Mutations in a minibinder modelled against a bacterial archease

The binder covers a surface of archease made up of an exposed strand, the loop leading into it, and one face of a neighbouring helix. All structures and binding effects described here are computational estimates that await experimental confirmation.

Target sequence: MAAKRGGGRKAPAPSFSLLPHTSEASVRAHGRTWAELHMNAAKGLMALWGLDAGKAQWNEKVSFQSDTPEDLLVVWLEELVYRLSARGEVWAGGRAVEATGRSLALNASWRALGEGERPAREVKAATYHGLKVERAAGLFSATVILDV

Starting binder, 75 residues: MLEVVLRDADGNVLAEYTLKDGEQVEVEIGGIRLVFNVSDLSPGGRVSHREIVFNDDVSAEEVRAAVEAAIERAR

Structure prediction before any mutation:
Amino acid sequence: MAAKRGGGRKAPAPSFSLLPHTSEASVRAHGRTWAELHMNAAKGLMALWGLDAGKAQWNEKVSFQSDTPEDLLVVWLEELVYRLSARGEVWAGGRAVEATGRSLALNASWRALGEGERPAREVKAATYHGLKVERAAGLFSATVILDV
Amino acid sequence: MLEVVLRDADGNVLAEYTLKDGEQVEVEIGGIRLVFNVSDLSPGGRVSHREIVFNDDVSAEEVRAAVEAAIERAR
């Protein structure tokens, strides 16, 4: 691995910087497994929305296939975005039953958005901008920029 | 076509129905609002089957009534 370690010892490794007056936000996620990467990315999106998992109300499986890990991550986060915006359905956890670089299947738990409950921020899309799933020292990492 | 299956916490089928393109069904069961439609806009592609397993016990009578009412409204 020839990843360039930044000589930036001056800046402790912040997870991200917020840019004032932008329509962008990001989630940086890590995982020792593919499953952890995807679950942690989804948790980051939930945190951005300011939505708690709450009490799961139903289980409903989801599965995805993609040619690249980057595409798979985007498709997964887009599912969460779509369900919230189009159906008022909130991800409430669950476990991956399969997770590889090209596939993700979950026994997912869901709940309905409560009356009057709104995300703190709207998310229009997960984007591919600068997206790369990297693996170093047994840890998968990715930063997904969101269009807000 | 969208096939919808609703199950109780034990896995028993409470209702099963099919929606045609253009139909949308809103069902409220125990305070849970669910919307079913045929959607080509899902990120993972066309959804043709949804199987919902409720976590808490739901009344089979409540589910049947709610589904019947929702289908009637969609006609």

Initially, the binder's fifth strand and the following loop pair with the target strand, Val53 and Asn55 forming backbone hydrogen bonds with target Asn59 and Gln57, respectively. Binder Ile32, Leu34 and Ile52 surround target Trp58, while binder Pro43 rests on the helix at Glu78, Glu79 and Tyr82. Binder Arg50 forms salt bridges with target Glu60 and Glu89, and binder Asp56 with target Lys55.

Each design is built on, and compared with, the best so far, called the incumbent. All mutations are in the binder.

After Ile32Ser/Asn37Asp/Asn55Asp (design 1), the binder is predicted to hold the target far more loosely than the incumbent, here the starting sequence. No reliable binding mode emerges. Serine removes nonpolar surface that lay against target Gln57 and Trp58. Aspartate cannot donate a hydrogen bond to the target's Ala56 backbone as Asn55 can, so either change could be responsible.

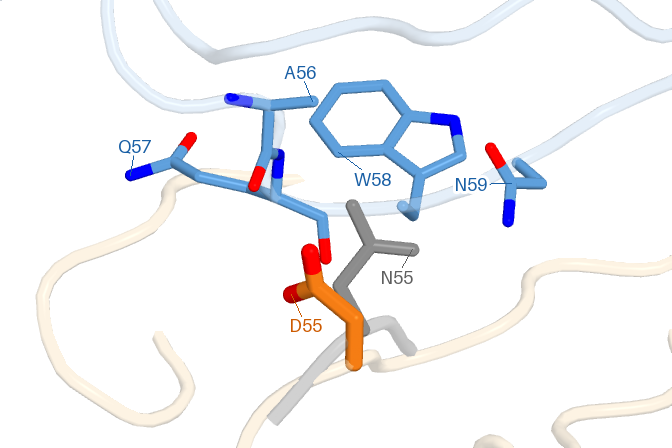
Asn55Asp overlaid on the earlier pose near target Ala56 to Asn59, with the old side chain gray, the new one orange and target residues blue. In every panel, a dashed line is a polar contact in that particular model; the description keeps to bonds found in a majority of the models.

With Pro43Val/Arg50Lys/Asn55Trp (design 2), interaction is expected to be strongly disfavoured, and the binder cannot be placed with certainty. Lysine keeps the charge of Arg50 but lacks the broad guanidinium group that bridged target Glu60 and Glu89. Valine alters the loop resting on the helix, and tryptophan may crowd the strand pairing.

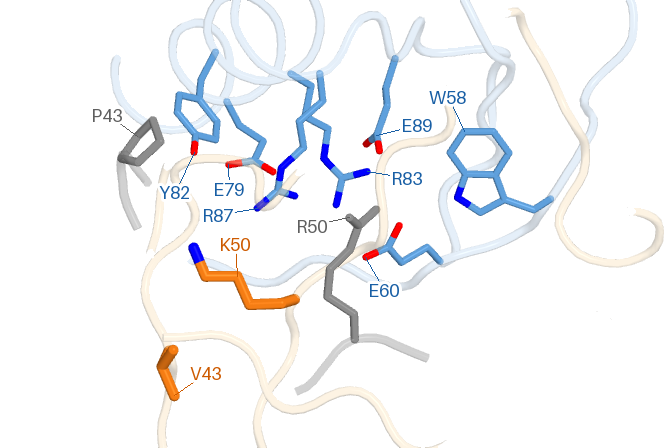
Arg50Lys and Pro43Val overlaid on the earlier pose, with target Glu60, Glu79, Tyr82 and Glu89.

With Asn37Thr/Leu41Val/Asn55Asp (design 3), predicted binding suffers greatly, leaving no dependable complex. Asn37 and Leu41 only grazed target Arg87 and Tyr82, respectively. Suspicion therefore falls on Asp55, which brings a negative charge close to the target backbone, although its effect is not isolated.

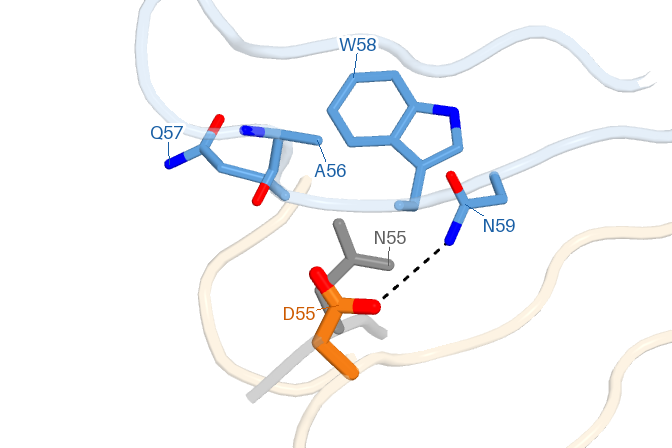
Asn55Asp beside target Ala56, Gln57, Trp58 and Asn59.

The computed effect of Leu34Val/Leu41Ser/Glu51His (design 4) is a large reduction in binding. Of the original residues, only Leu34 made substantial contact, against target Trp58; Glu51 merely brushed target Asn59 and Glu60. The shorter valine may not reach the indole ring, but the placement is too uncertain to tell.

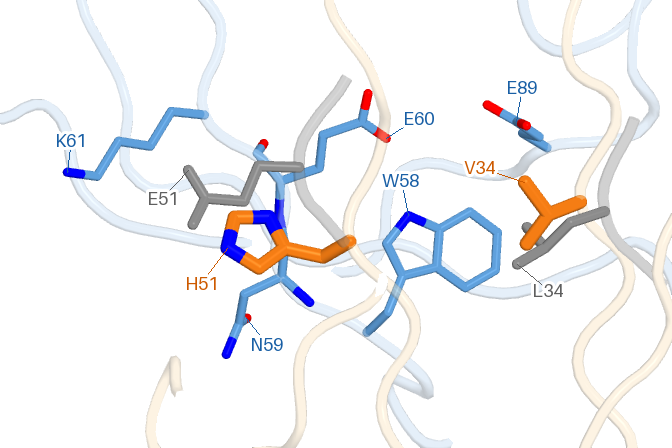
Glu51His and Leu34Val overlaid on the earlier pose, with target Trp58, Asn59 and Glu60.

Arg33Glu/Arg50Lys/Val53Asn (design 5) is predicted to bind far less avidly than the incumbent and finds no settled position. Lysine again replaces the arginine paired with the target glutamates. Glu33 reverses a charge at the margin, near target Ala112. Asn53 could in principle keep the backbone bond to target Asn59, but asparagine favours strands less than valine does.

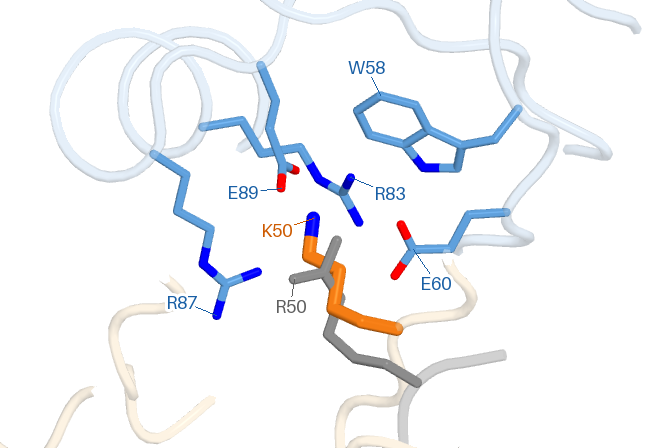
Arg50Lys overlaid on the earlier pose among target Glu60, Arg83, Arg87 and Glu89.

Val35Ile/Gly44Ser/Val53Gln (design 6) is a stronger predicted binder than the incumbent. The larger Ile35 now lies against target Arg87, and Ser44 against target Phe64, where their predecessors made only glancing contact. Gln53 retains the backbone bond to target Asn59. Elsewhere, binder Asp40 gains a hydrogen bond to target Tyr82 and a salt bridge to Arg87, against which binder Arg50 also settles. A closer fit along the helix may explain the gain, though no single mutation can be credited. This design becomes the incumbent.

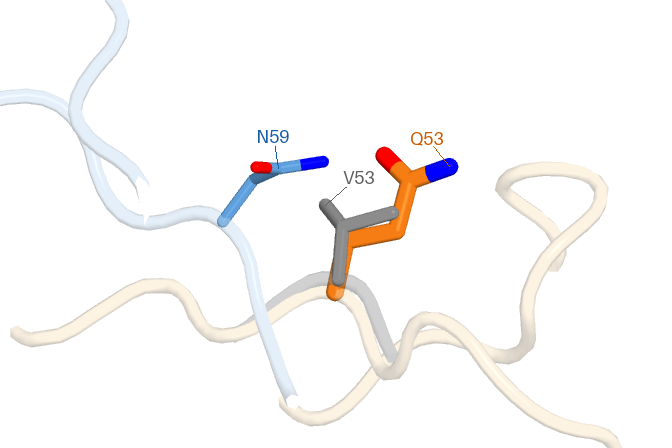
Val53Gln beside target Asn59.

After Leu41Met/Pro43Leu/Arg50Glu (design 7), the modelled hold on the target is far looser than the incumbent's, with no credible docking arrangement. Glu50 would face target Glu60 and Glu89 with the same charge, plausibly outweighing any attraction to nearby Arg83 and Arg87. The loop over target Tyr82 also loses its proline.

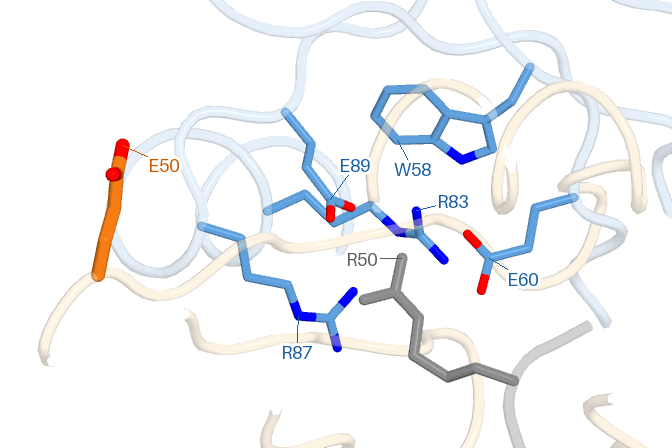
Arg50Glu overlaid on the earlier pose among target Glu60, Arg83, Arg87 and Glu89.

With Ile32Leu/Pro43Met/Ser44Lys (design 8), interaction is predicted to be heavily disfavoured. The binder shifts on the target. Leu32 keeps target Trp58 but loses Gln57, Met43 finds no lasting partner, and Lys44 exchanges contact with target Phe64 for a salt bridge to Glu78. Binder Asn37 gains a hydrogen bond to target Tyr82, while Asp40 loses its links to Tyr82 and Arg87. The new polar contacts apparently do not make up for the lost fit.

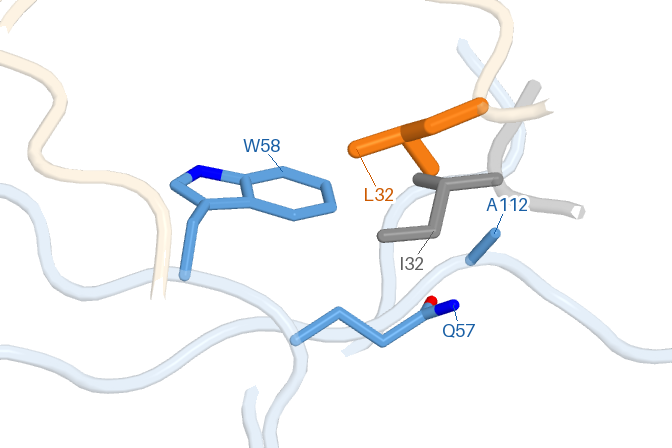
Ile32Leu with target Gln57, Trp58 and Ala112.

With Leu34Asp/Leu41Val/Asn55Arg (design 9), computed binding falls sharply and the interface is unresolved. Aspartate puts a charge where leucine covered target Trp58, a poor match for an aromatic surface. Arginine is much longer than Asn55 and may not fit beside target Gln57.

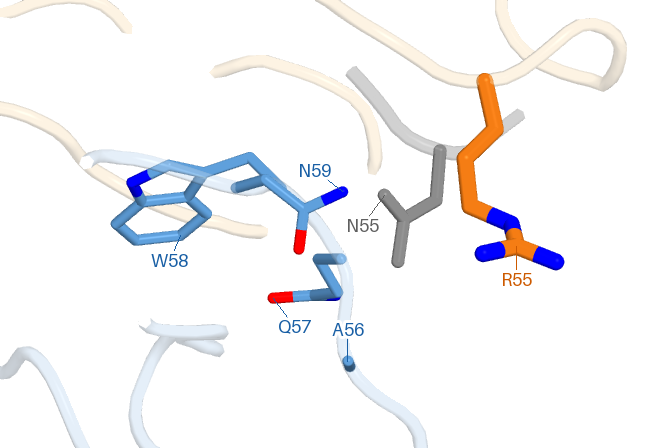
Asn55Arg overlaid on the earlier pose near target Ala56 to Asn59.

The predicted effect of Arg33Phe/Glu51Ile/Gln53Ile (design 10) is a steep reduction in binding, without a trustworthy complex. All three replace polar side chains with nonpolar ones. Arg33 and Glu51 were marginal to the interface, and Gln53 bonded to target Asn59 through its backbone, so the contacts do not explain the loss.

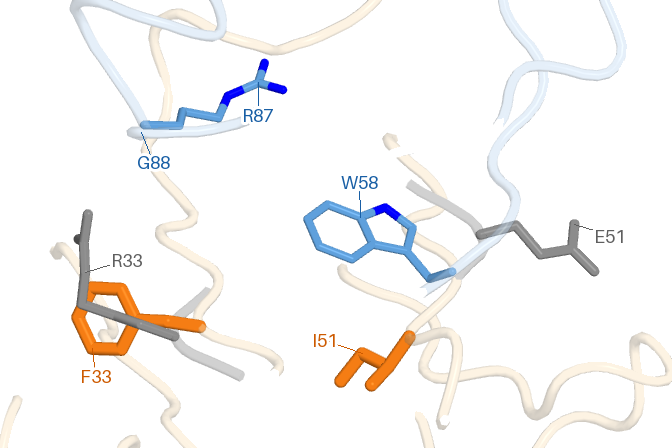
Arg33Phe and Glu51Ile overlaid on the earlier pose, with target Trp58, Arg87 and Gly88.

Leu34Val/Arg50Tyr/Asn55Ser (design 11) is expected to bind much less avidly than the incumbent, and its orientation is undetermined. Tyrosine cannot form salt bridges with target Glu60 and Glu89. Valine and serine also shorten side chains that touched target Trp58, so several parts of the interface may weaken together.

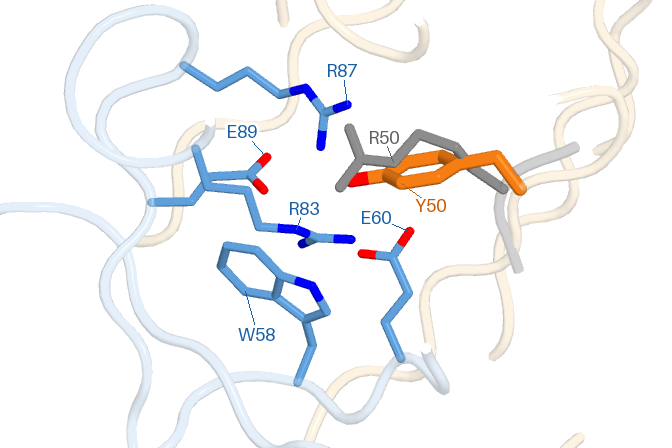
Arg50Tyr overlaid on the earlier pose near target Trp58, Glu60, Arg87 and Glu89.

Arg33Gly/Leu34Tyr/Arg50Leu (design 12) is a far weaker predicted binder, lacking a well-defined binding mode. Leu50 leaves the target glutamates without their positive partner. Tyr34 may be too bulky for the space beside target Trp58, and glycine may loosen the binder's fourth strand.

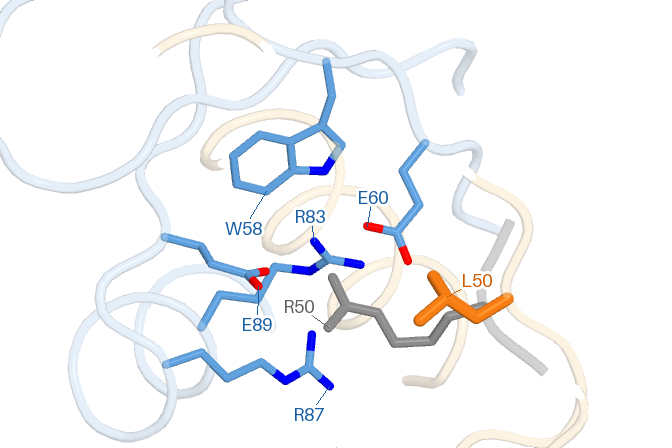
Arg50Leu overlaid on the earlier pose near target Trp58, Glu60, Arg87 and Glu89.

After Ser42Leu/Ile52Val/Asn55Gly (design 13), the binder is computed to hold on far more loosely than the incumbent, with no reliable placement. Leucine adds bulk where Ser42 skimmed target Glu79 and Tyr82. Valine trims the side chain lying against target Trp58 and Glu60, while glycine may make the backbone paired with target Gln57 too flexible.

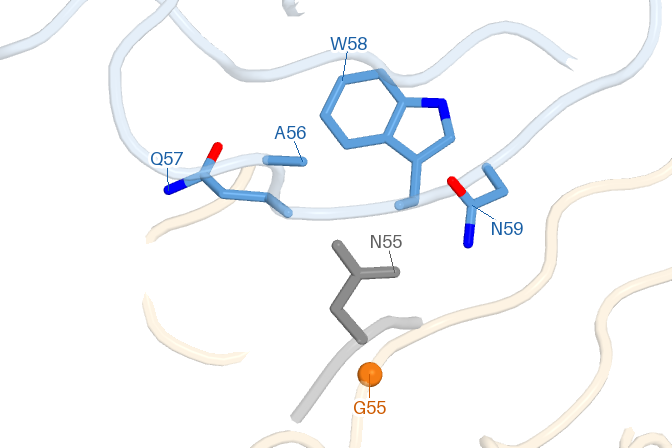
Asn55Gly beside target Ala56, Gln57, Trp58 and Asn59.

With Val38Ala/Pro43Arg/His49Glu (design 14), predicted interaction is essentially unaffected. Positions 38 and 49 make no persistent target contact before or after. Arg43 gives up proline's contacts with target Glu79 and Tyr82, but stays against Glu78 and forms a salt bridge with it, which may offset the loss. The incumbent is retained.

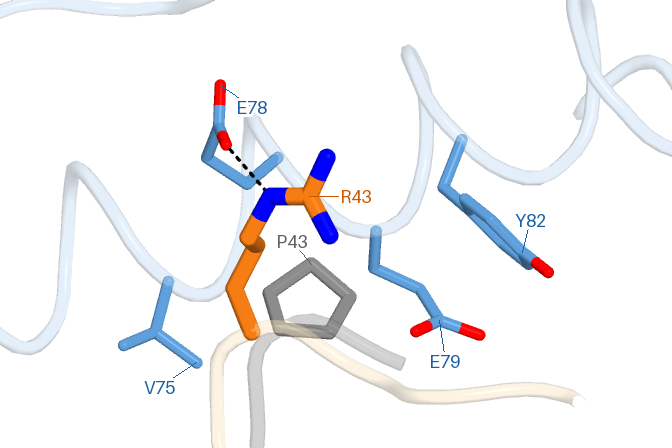
Pro43Arg with target Val75, Glu78, Glu79 and Tyr82.

With Arg33Pro/Asn37Asp/Asn55Ala (design 15), predicted binding improves. Pro33 sits against target Ala112, which arginine hardly reached, and Asp37 has no stable target partner. Ala55 keeps the backbone bond and close contact with target Gln57, while giving up Trp58 and the hydrogen bonds to Ala56 and Asn59. Those asparagine bonds are thus dispensable in this combination. The gain may come from the new nonpolar contact, though the mutations are not separated. All three are carried forward in the new incumbent.

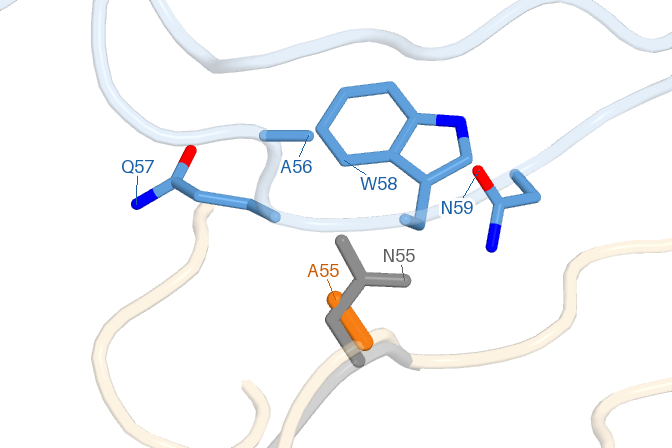
Asn55Ala beside target Ala56, Gln57, Trp58 and Asn59.

The modelled effect of Ala9Pro/Leu41Pro/Pro43Ser (design 16) is a large reduction in binding. Pro41 gains contact with target Tyr82, but Ser43 only brushes Val75 and Glu78, abandoning proline's seat on the helix. That loss may be responsible, although the new prolines could also distort the binder, including Pro9, which stays off the interface.

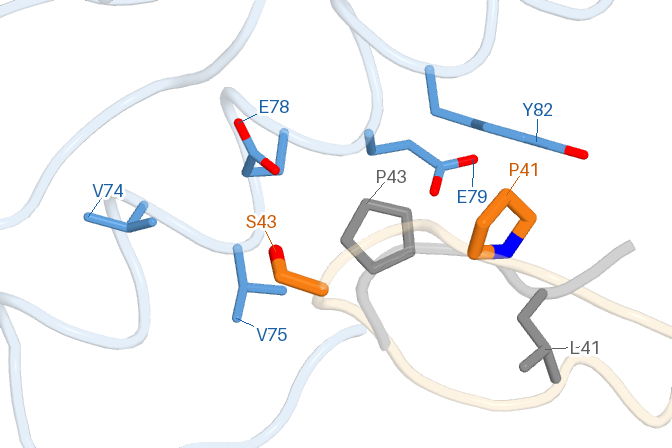
Pro43Ser and Leu41Pro with target Val75, Glu78, Glu79 and Tyr82.

Arg50Trp/Ala55Val/Asp56Trp (design 17) is predicted to bind far less avidly than the incumbent and cannot be positioned reliably. The tryptophans remove the charges that paired with target Glu60, Glu89 and Lys55, and their bulk is unlikely to compensate. Branched Val55 may also crowd target Gln57.

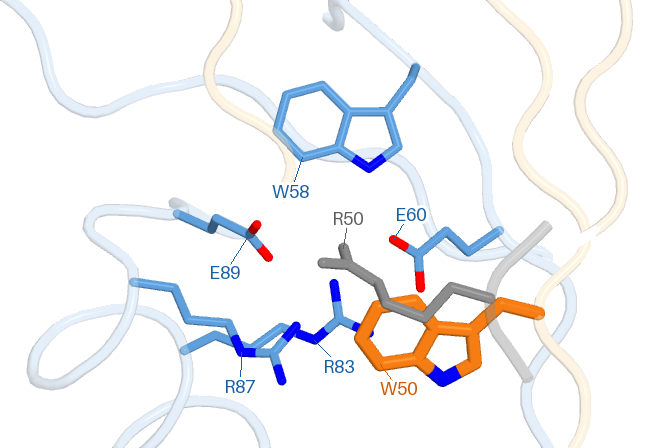
Arg50Trp among target Trp58, Glu60, Arg83, Arg87 and Glu89.

Pro43Val/Ile52Phe/Ala55Tyr (design 18) is a much weaker predicted binder, with no convincing complex. Aromatic rings replace smaller side chains against target Trp58 and Gln57, possibly holding the paired strands apart. Valine at 43 may also fit the helix less well than proline.

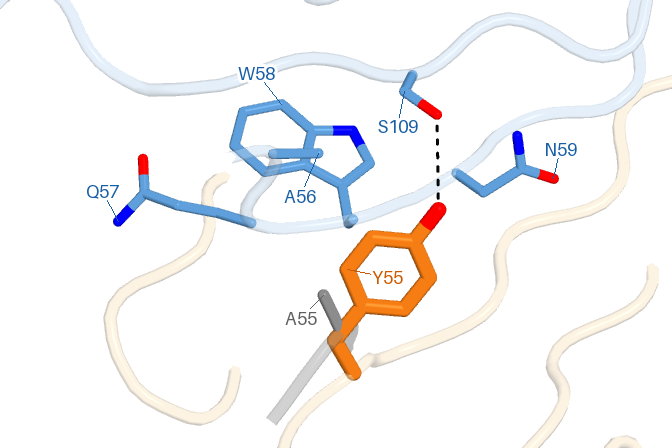
Ala55Tyr with target Ala56 to Asn59 and Ser109.

After Ile32Leu/Leu41Tyr/Ala55Pro (design 19), the predicted hold is far looser than the incumbent's. Leu32 preserves contact with target Gln57 and Trp58, and Tyr41 only grazes Tyr82 and Arg87. Pro55 still touches target Gln57 but, having no amide hydrogen, loses the backbone bond to it. Binder Pro33 also leaves target Ala112. The interrupted strand pairing is a plausible cause.

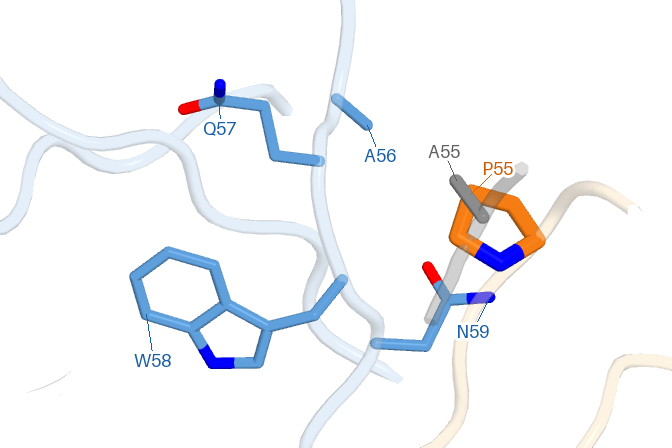
Ala55Pro beside target Ala56, Gln57, Trp58 and Asn59.

The best overall is design 15, which carries Arg33Pro/Val35Ile/Asn37Asp/Gly44Ser/Val53Gln/Asn55Ala. It is predicted to bind far better than the starting sequence, with a confidently modelled interface.

Final sequence: MLEVVLRDADGNVLAEYTLKDGEQVEVEIGGIPLIFDVSDLSPSGRVSHREIQFADDVSAEEVRAAVEAAIERAR

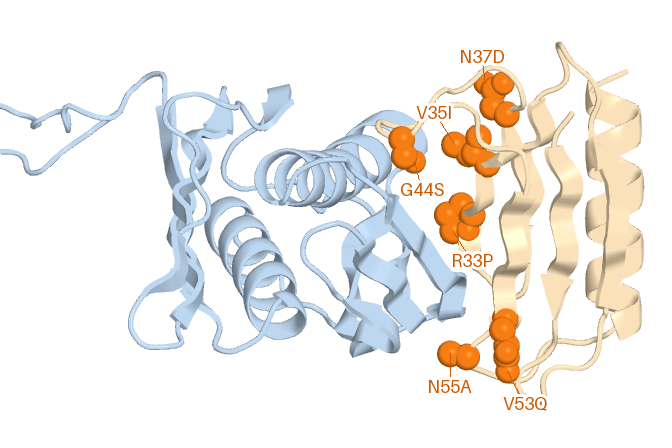
The final complex, with the target pale blue, the binder pale orange and side chains that differ from the start as orange spheres.

The predictions favour a binder that pairs its backbone with target Asn59 and Gln57 through positions 53 and 55. Glutamine suits 53 and alanine suits 55, with asparagine also accommodated there. Around target Trp58, they favour the aliphatic side chains Ile32, Leu34 and Ile52, with Pro33 alongside at target Ala112. Charge is matched by binder Arg50 at target Glu60 and Glu89, and by binder Asp56 at target Lys55. On the helix, binder Asp40, Ser42 and Pro43 cover target Tyr82, and position 43 also engages Glu78, through either proline or, in one comparable design, arginine.

Because mutations always come in groups, the cautions are inferences. The predictions argue against replacing Arg50, even with lysine, against resizing or adding polarity to the side chains around target Trp58, and against bulk, charge, glycine, serine or proline at binder position 55.